# Tuning a minibinder against an HxlR-type helix-turn-helix protein

The starting design is a helical minibinder of 70 residues, modelled against an HTH hxlR-type domain-containing protein from Alphaproteobacteria.

Target: MRDAAEALGAKFQAWQAAAFDETRCPVRNLLDRIGDRWSTLLLANLASGPQRFSALARAVPDISKRMLTQTLRTLETDGFVHRDVQPTVPPSVTYSLTPLGRSFATPLLGLVEWAEANFADVCAARARMAEAA

Starting design: SNILERRLEFAEEIIAENGATEETEDFLYALLVTYEAGDEELFNRLFRMYLEYLRENGLASEEAIEEQEQ

Predicted starting complex, target first:
Amino acid sequence: MRDAAEALGAKFQAWQAAAFDETRCPVRNLLDRIGDRWSTLLLANLASGPQRFSALARAVPDISKRMLTQTLRTLETDGFVHRDVQPTVPPSVTYSLTPLGRSFATPLLGLVEWAEANFADVCAARARMAEAA
Amino acid sequence: SNILERRLEFAEEIIAENGATEETEDFLYALLVTYEAGDEELFNRLFRMYLEYLRENGLASEEAIEEQEQ
Repeated sequence: MRDAAEALGAKFQAWQAAAFDETRCPVRNLLDRIGDRWSTLLLANLASGPQRFSALARAVPDISKRMLTQTLRTLETDGFVHRDVQPTVPPSVTYSLTPLGRSFATPLLGLVEWAEANFADVCAARARMAEAA
Repeated sequence: SNILERRLEFAEEIIAENGATEETEDFLYALLVTYEAGDEELFNRLFRMYLEYLRENGLASEEAIEEQEQ
């Protein structure tokens, strides 16, 4: 039985053996575009259903409004979210996950569950390094 | 563009001068989102609606609103 670390290593070894062009690597490309904390937090927030722009801004209060707009635009461009603007008074701007965006919830949930189970060990290691400095 | 950026700055100034309300925040966010998306047609439509909202609610002088309409 193969563990996940061995399977992951085998996958990257197979890429190297096939002379994989790193400029066409899907994983590198996606991490560069949506592998940041803002993209992750926004996708997680949208997993609960459609959200108004103002609600997303309140849910991630340390993101600037311009960064929030830019991040949501990248997610929309890459097909993860759908934007709906109702030109009313006042207008309503709502974001929701596409089917592609919803399919990403599975690996994201895995990350969230790992973090919940292991964060104490991460904090302990961090504290040991801070004492060694 | 320069004109769209000046219009966003105007909307931000209105909030700075009058304090934010749900309505003025919703307008600013919709303008910002459409600006960043490059949807100039929708931006201009929303901005015209915004100016009428300001006029109807006395949130900017008629002179300031007319300047933005030019």

The binder's second helix lies across the target. Its Glu23, Phe27 and Ala30 meet a target loop running from Pro87 to Pro91, while its Tyr29 and Val33 sit by the target's Phe53. Binder Asp26 and Glu36 form salt bridges with target Arg52 and Arg66, respectively. The binder's third helix lines the same loop and the strand leading into it.

Every structure and binding effect here comes from evaluating computer models of the interface, and none has been measured. Each mutant is built on the best design so far, called the current lead, and compared with it.

## 1. What does I14Y + V33S do?

Binder Ile14, in the first helix, has no consistent contact with the target, while Val33 nestles against target Phe53, Arg83 and Val93. The pair is predicted to be neutral, so the starting design remains the lead.

Tyr14 also stays clear of the interface. Ser33 gives up the valine's packing but hydrogen-bonds to target Arg83, which may roughly compensate.

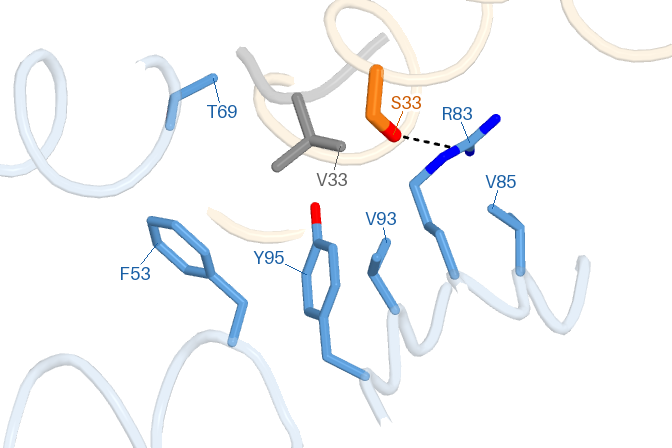
V33S among target Phe53, Thr69, Arg83 and Val93, with the old side chain in gray, the new one in orange and target residues in blue. Throughout, dashed lines are the polar contacts of just the one model drawn; the text counts only contacts that most of the models share.

## 2. How does F27M + T34Q fare?

Binder Phe27 rests against Val89, Pro90 and Pro91 of the target loop, and Thr34 only grazes target Arg83. This mutant is predicted to bind far worse and is dropped.

The model cannot place it reliably. Prolines pair well with aromatic rings, so losing the ring may matter, but Gln34 could also be responsible.

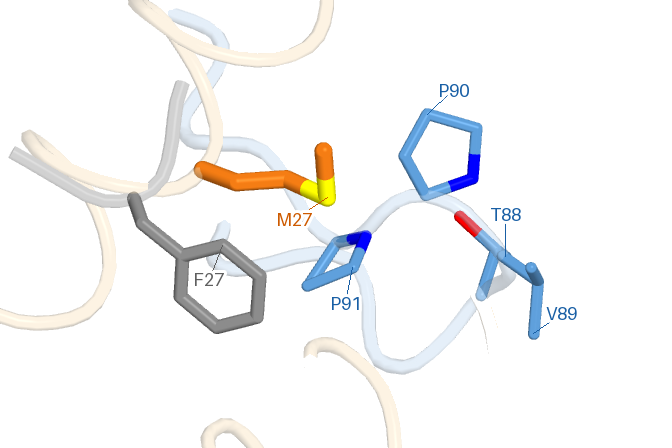
F27M beside target Val89, Pro90 and Pro91.

## 3. What happens with F27W + V33S?

The binder's ring against target Val89, Pro90 and Pro91 grows larger, and its valine beside target Phe53, Arg83 and Val93 again becomes serine. The predicted effect is negative, and the lead stands.

No dependable binding pose emerges, so there are no contacts to explain the loss.

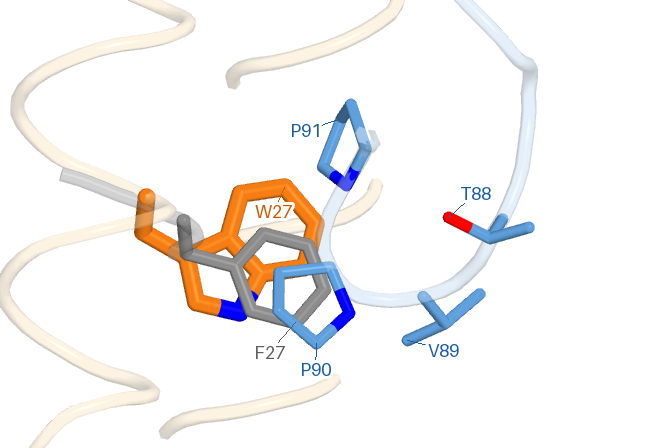
F27W next to the target loop from Thr88 to Pro91.

## 4. What about F27W alone?

Now only binder Phe27, the partner of target Val89, Pro90 and Pro91, changes. Predicted binding is about the same, and the change is not kept.

Trp27 covers the same loop residues, suggesting that either aromatic ring suits this surface. F27W and V33S have each appeared in a neutral mutant, so their poor showing together may mean that the interface absorbs one disturbance more easily than both.

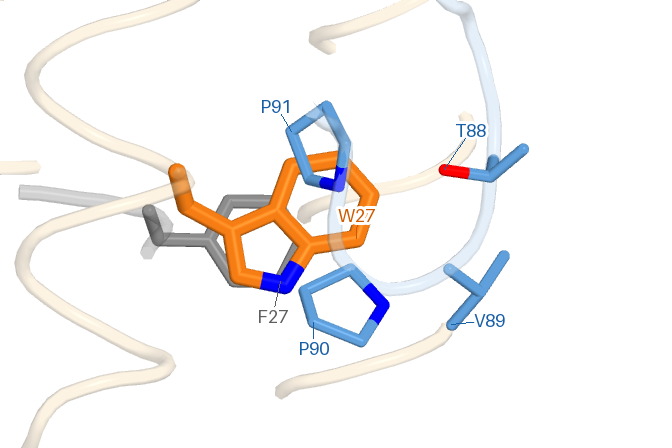
F27W on its own, with target Val89, Pro90 and Pro91.

## 5. Where does L32F + L46M land?

Binder Leu32 skims target Lys65, Arg66 and Thr69, while Leu46, in the third helix, touches target Pro87 and Pro91. The changes are predicted to be neutral and are left behind.

The binder shifts position. Phe32 brushes target Thr69 and Arg73, and Met46 meets target Val85 and Pro91. Binder Glu22 gains salt bridges to target Arg52 and Arg58, but Phe27 loses target Val89 and other contacts slip too. The gains and losses seem to cancel.

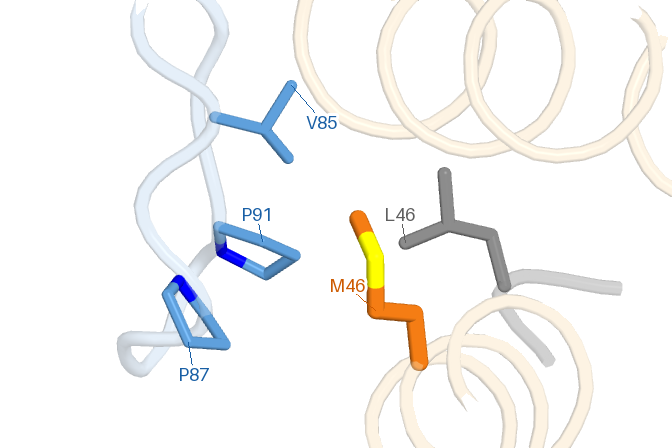
L46M near target Val85, Pro87 and Pro91.

## 6. What comes of E36K + M49R?

Binder Glu36 pairs with target Arg66, touches Thr69 and has a backbone hydrogen bond with Arg73. Binder Met49 lies against target Pro87 and Thr88. The mutant is predicted to diminish binding sharply and is discarded.

Its pose is uncertain. Lys36 would bring positive charge toward the target's arginines, and Arg49 would put a charge against an uncharged loop. Either could be costly.

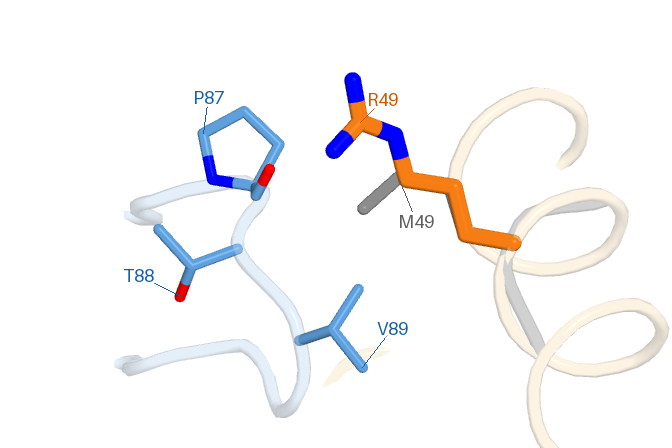
M49R, laid onto the earlier design's pose, by target Pro87, Thr88 and Val89.

## 7. How does V33L + R45E compare?

Binder Val33 sits among target Phe53, Arg83 and Val93, and Arg45 leans on target Pro87. The predicted effect is strongly negative, so neither change is kept.

The model finds no convincing placement. Leucine may crowd a site that accepts valine or serine, though the charge reversal at position 45 cannot be ruled out.

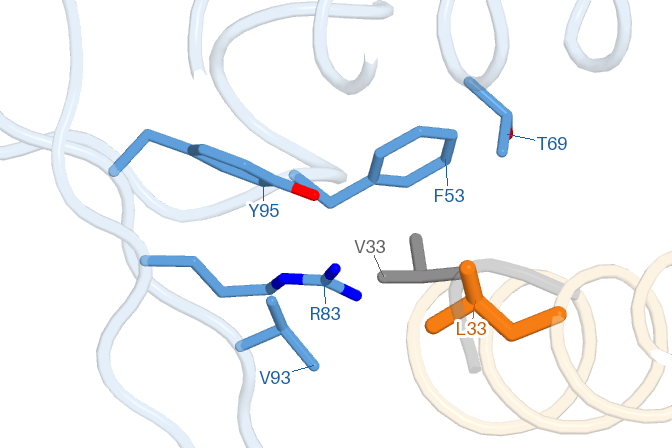
V33L amid target Phe53, Thr69, Arg83, Val93 and Tyr95.

## 8. What does L8G + E36D bring?

Binder Leu8 has no lasting target contact, whereas Glu36 engages target Arg66, Thr69 and Arg73. Binding is predicted to be essentially unchanged, and the starting design stays in front.

Gly8 remains off the interface. The shorter Asp36 forms its salt bridge with target Arg73 instead of Arg66, so an acid here can apparently use either partner.

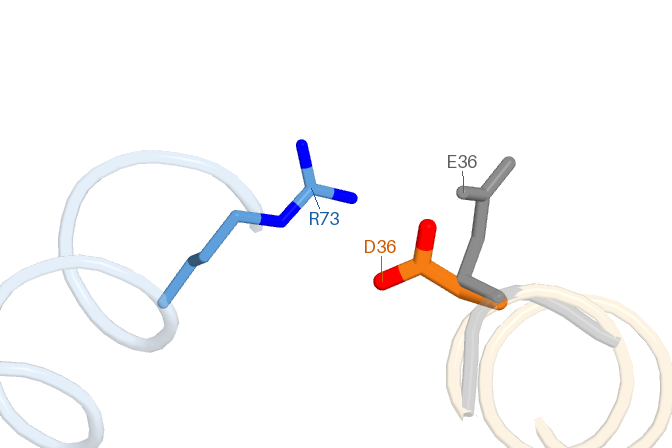
E36D and target Arg73, with the old binder laid onto the new pose.

## 9. What follows from A16K + E23P?

Binder Ala16, in the first helix, makes no regular target contact, and Glu23, early in the second, touches target Pro90. The pair is predicted to boost binding, and this mutant becomes the current lead.

Lys16 stays away from the target, while Pro23 keeps the Pro90 contact. Elsewhere, binder Glu36 settles against target Arg73 and binder Tyr53 loses target Val89. Proline often fits well at the start of a helix and offers a nonpolar ring for packing, but the two changes' contributions cannot be separated.

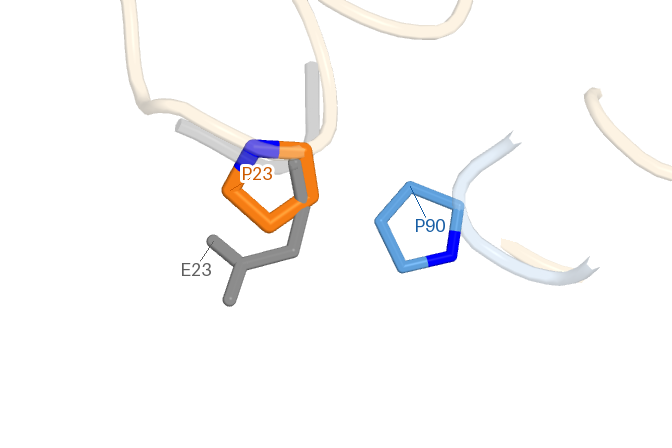
E23P beside target Pro90.

## 10. What is the effect of E36Y?

In the current lead, binder Glu36 lies along target Thr69, Gln70 and Arg73. With tyrosine there, the design is predicted to bind worse, and glutamate stays.

Tyr36 still finds partners, touching target Arg66, Thr69 and Gln70 and hydrogen-bonding to Arg66. The Arg73 contact disappears, however, along with the negative charge. Since aspartate was tolerated, this basic patch probably prefers an acid.

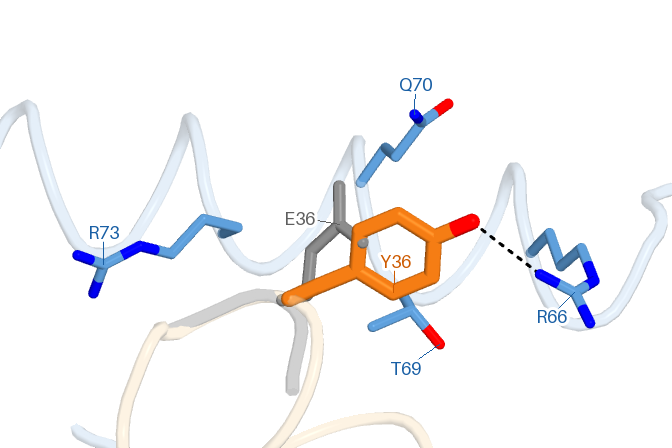
E36Y with target Arg66, Thr69, Gln70 and Arg73.

## 11. How does D39E + R45Q turn out?

Binder Asp39, in the loop between the second and third helices, has no stable target contact, while Arg45 rests on target Pro87. The combination is predicted to be beneficial and takes over as the lead.

Glu39, one carbon longer than aspartate, forms a salt bridge with target Arg83. Gln45 keeps only a faint contact with Pro87. The new bridge is a plausible source of the gain, although removing a positive charge near a basic target could also help.

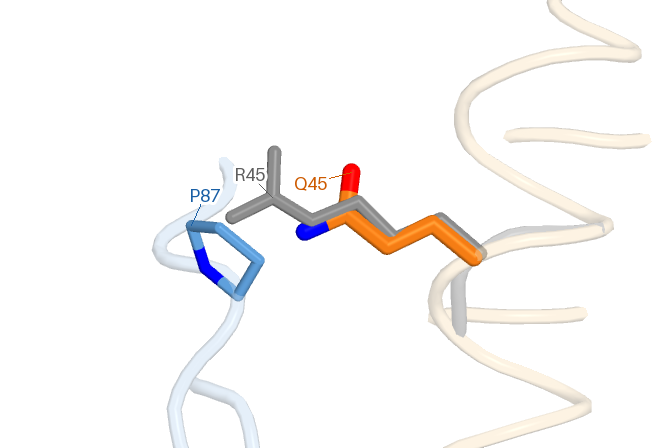
R45Q next to target Pro87.

## 12. What does A30F + M49K do?

Binder Ala30 tucks against target Pro91, and Met49 meets target Pro87 and Thr88. Predicted binding is much worse, so the lead is unchanged.

No trustworthy pose results. Phenylalanine may be too bulky where alanine approaches the target so closely, and lysine may be a poor substitute for methionine's nonpolar surface.

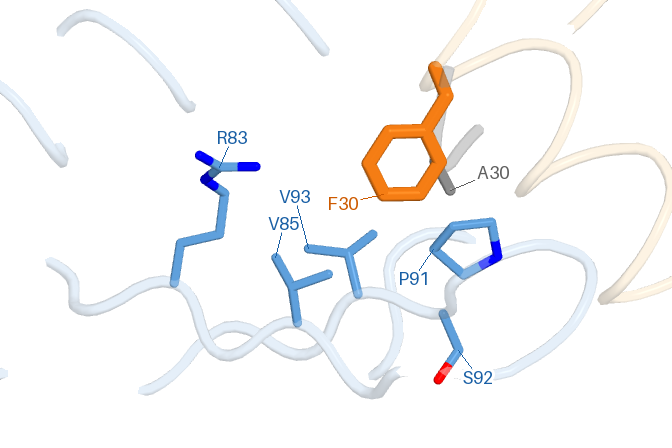
A30F near target Arg83, Val85, Pro91 and Val93.

## 13. What happens with D26G + F27R?

Binder Asp26 bridges to target Arg52 and touches Pro90, while neighboring Phe27 covers target Val89, Pro90 and Pro91. The mutant is predicted to be highly deleterious and is set aside.

The model cannot settle on a complex. The changes remove both the acid and the aromatic ring, and glycine tends to loosen helices, so several causes are possible.

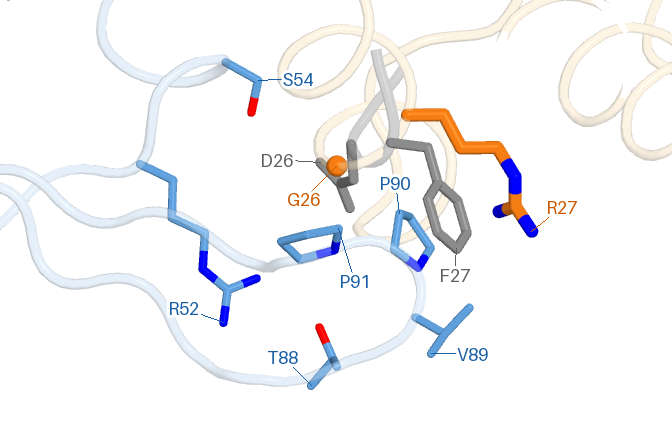
D26G + F27R with target Arg52, Ser54 and the loop from Thr88 to Pro91.

## 14. How does Y29F + L42I fare?

Binder Tyr29 contacts target Phe53, Ser54 and Lys65, and Leu42 contacts target Val85. These changes are predicted to diminish binding and are not carried forward.

Both new side chains keep the same partners, so the contacts do not explain the decline. Position 29 may miss its polar hydroxyl near the lysine, or the branched isoleucine may suit the helix less well.

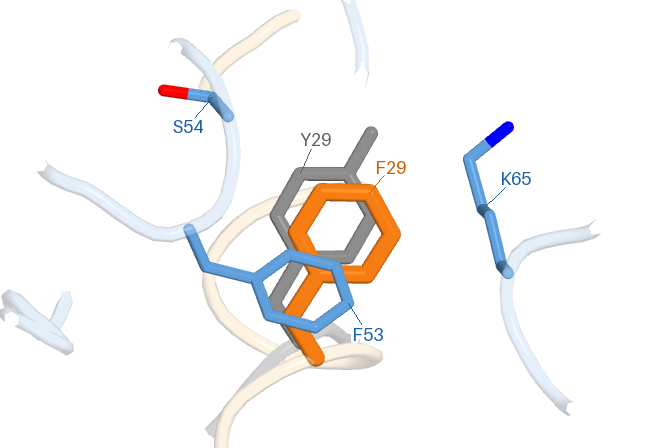
Y29F beside target Phe53, Ser54 and Lys65.

## 15. What comes of E39K?

Binder Glu39 holds the salt bridge to target Arg83. With the charge reversed, the design is predicted to bind far worse, and the lead keeps its glutamate.

Lys39 finds no steady partner, and a new salt bridge from binder Glu25 to target Lys65 does not rescue the mutant. This single change points to the importance of charge at position 39: lysine breaks the bridge and is probably repelled by Arg83 too.

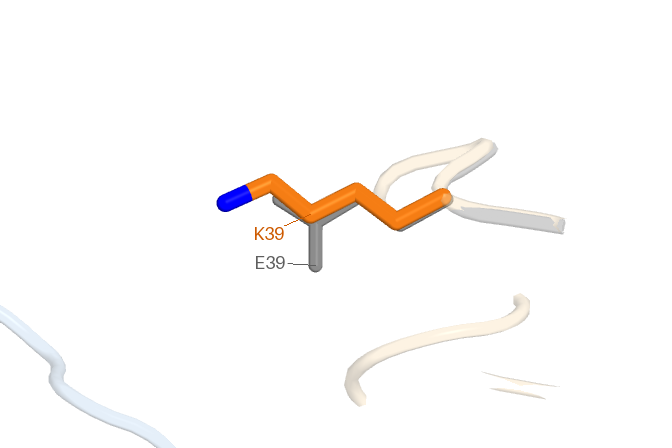
E39K, with the old binder laid onto the new pose and no target residue close enough to draw.

## 16. And E39K + M49Q?

The binder's partner for target Arg83 again becomes lysine, while Met49, against target Pro87 and Thr88, becomes glutamine. The predicted effect is heavily negative, and the lead holds.

This time the pose itself is unreliable. E39K alone already causes a large predicted loss, so little can be learned about Gln49.

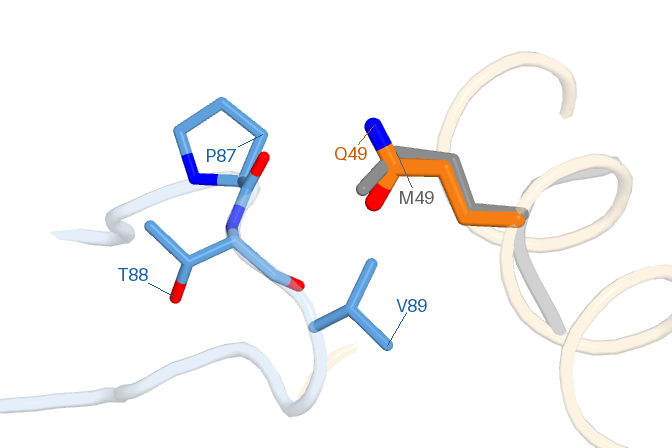
M49Q, laid onto the earlier design's pose, near target Pro87, Thr88 and Val89.

## 17. What does Y29D do?

Binder Tyr29, whose ring lies against target Phe53, Ser54 and Lys65, becomes a small acid. The mutant is predicted to bind better and becomes the lead.

Asp29 loses Ser54 but still touches Phe53, and it forms a salt bridge with Lys65. Charge pairing appears to be worth more here than aromatic bulk, which also fits the lack of benefit from the Phe29 mutant.

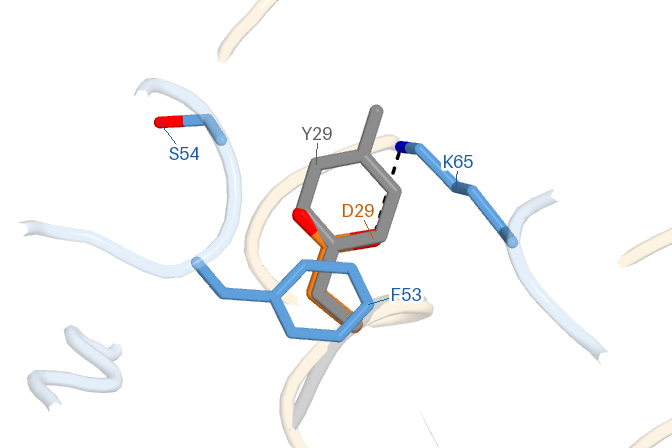
Y29D with target Phe53, Ser54 and Lys65.

## The final design

The best design carries A16K + E23P + Y29D + D39E + R45Q. It is predicted to bind far better than the starting design, and its interface is modelled with confidence.

Final design: SNILERRLEFAEEIIKENGATEPTEDFLDALLVTYEAGEEELFNQLFRMYLEYLRENGLASEEAIEEQEQ

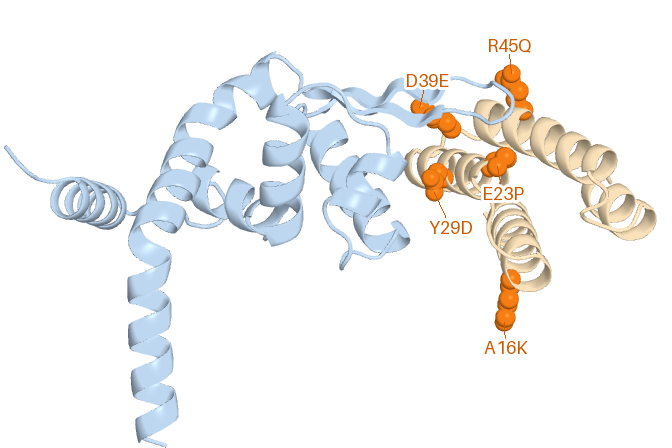
The whole final complex, with the target in pale blue, the binder in pale orange and side chains that differ from the start as orange spheres.

## What this target wants from a binder

The predictions favor acids facing the target's basic residues. Binder Asp26 pairs with target Arg52, Asp29 with Lys65 and Glu39 with Arg83, while Glu36 lies by Arg73. Single changes support this at positions 29, 36 and 39, whereas Asp26 was only altered alongside its neighbor.

They also favor nonpolar cover for the target's proline-rich loop and nearby strands. That means an aromatic ring at binder position 27, supported by Pro23, Leu42, Leu46 and Met49, with compact side chains at positions 30 and 33. The case for most of these is less certain, because it comes from paired changes.

The clearest things to avoid are lysine at binder position 39 and tyrosine in place of the acid at 36. Extra bulk at 30 or 33, a nonaromatic residue at 27 and polar replacements for Met49 also deserve caution, since each appeared only in mutants predicted to bind far worse.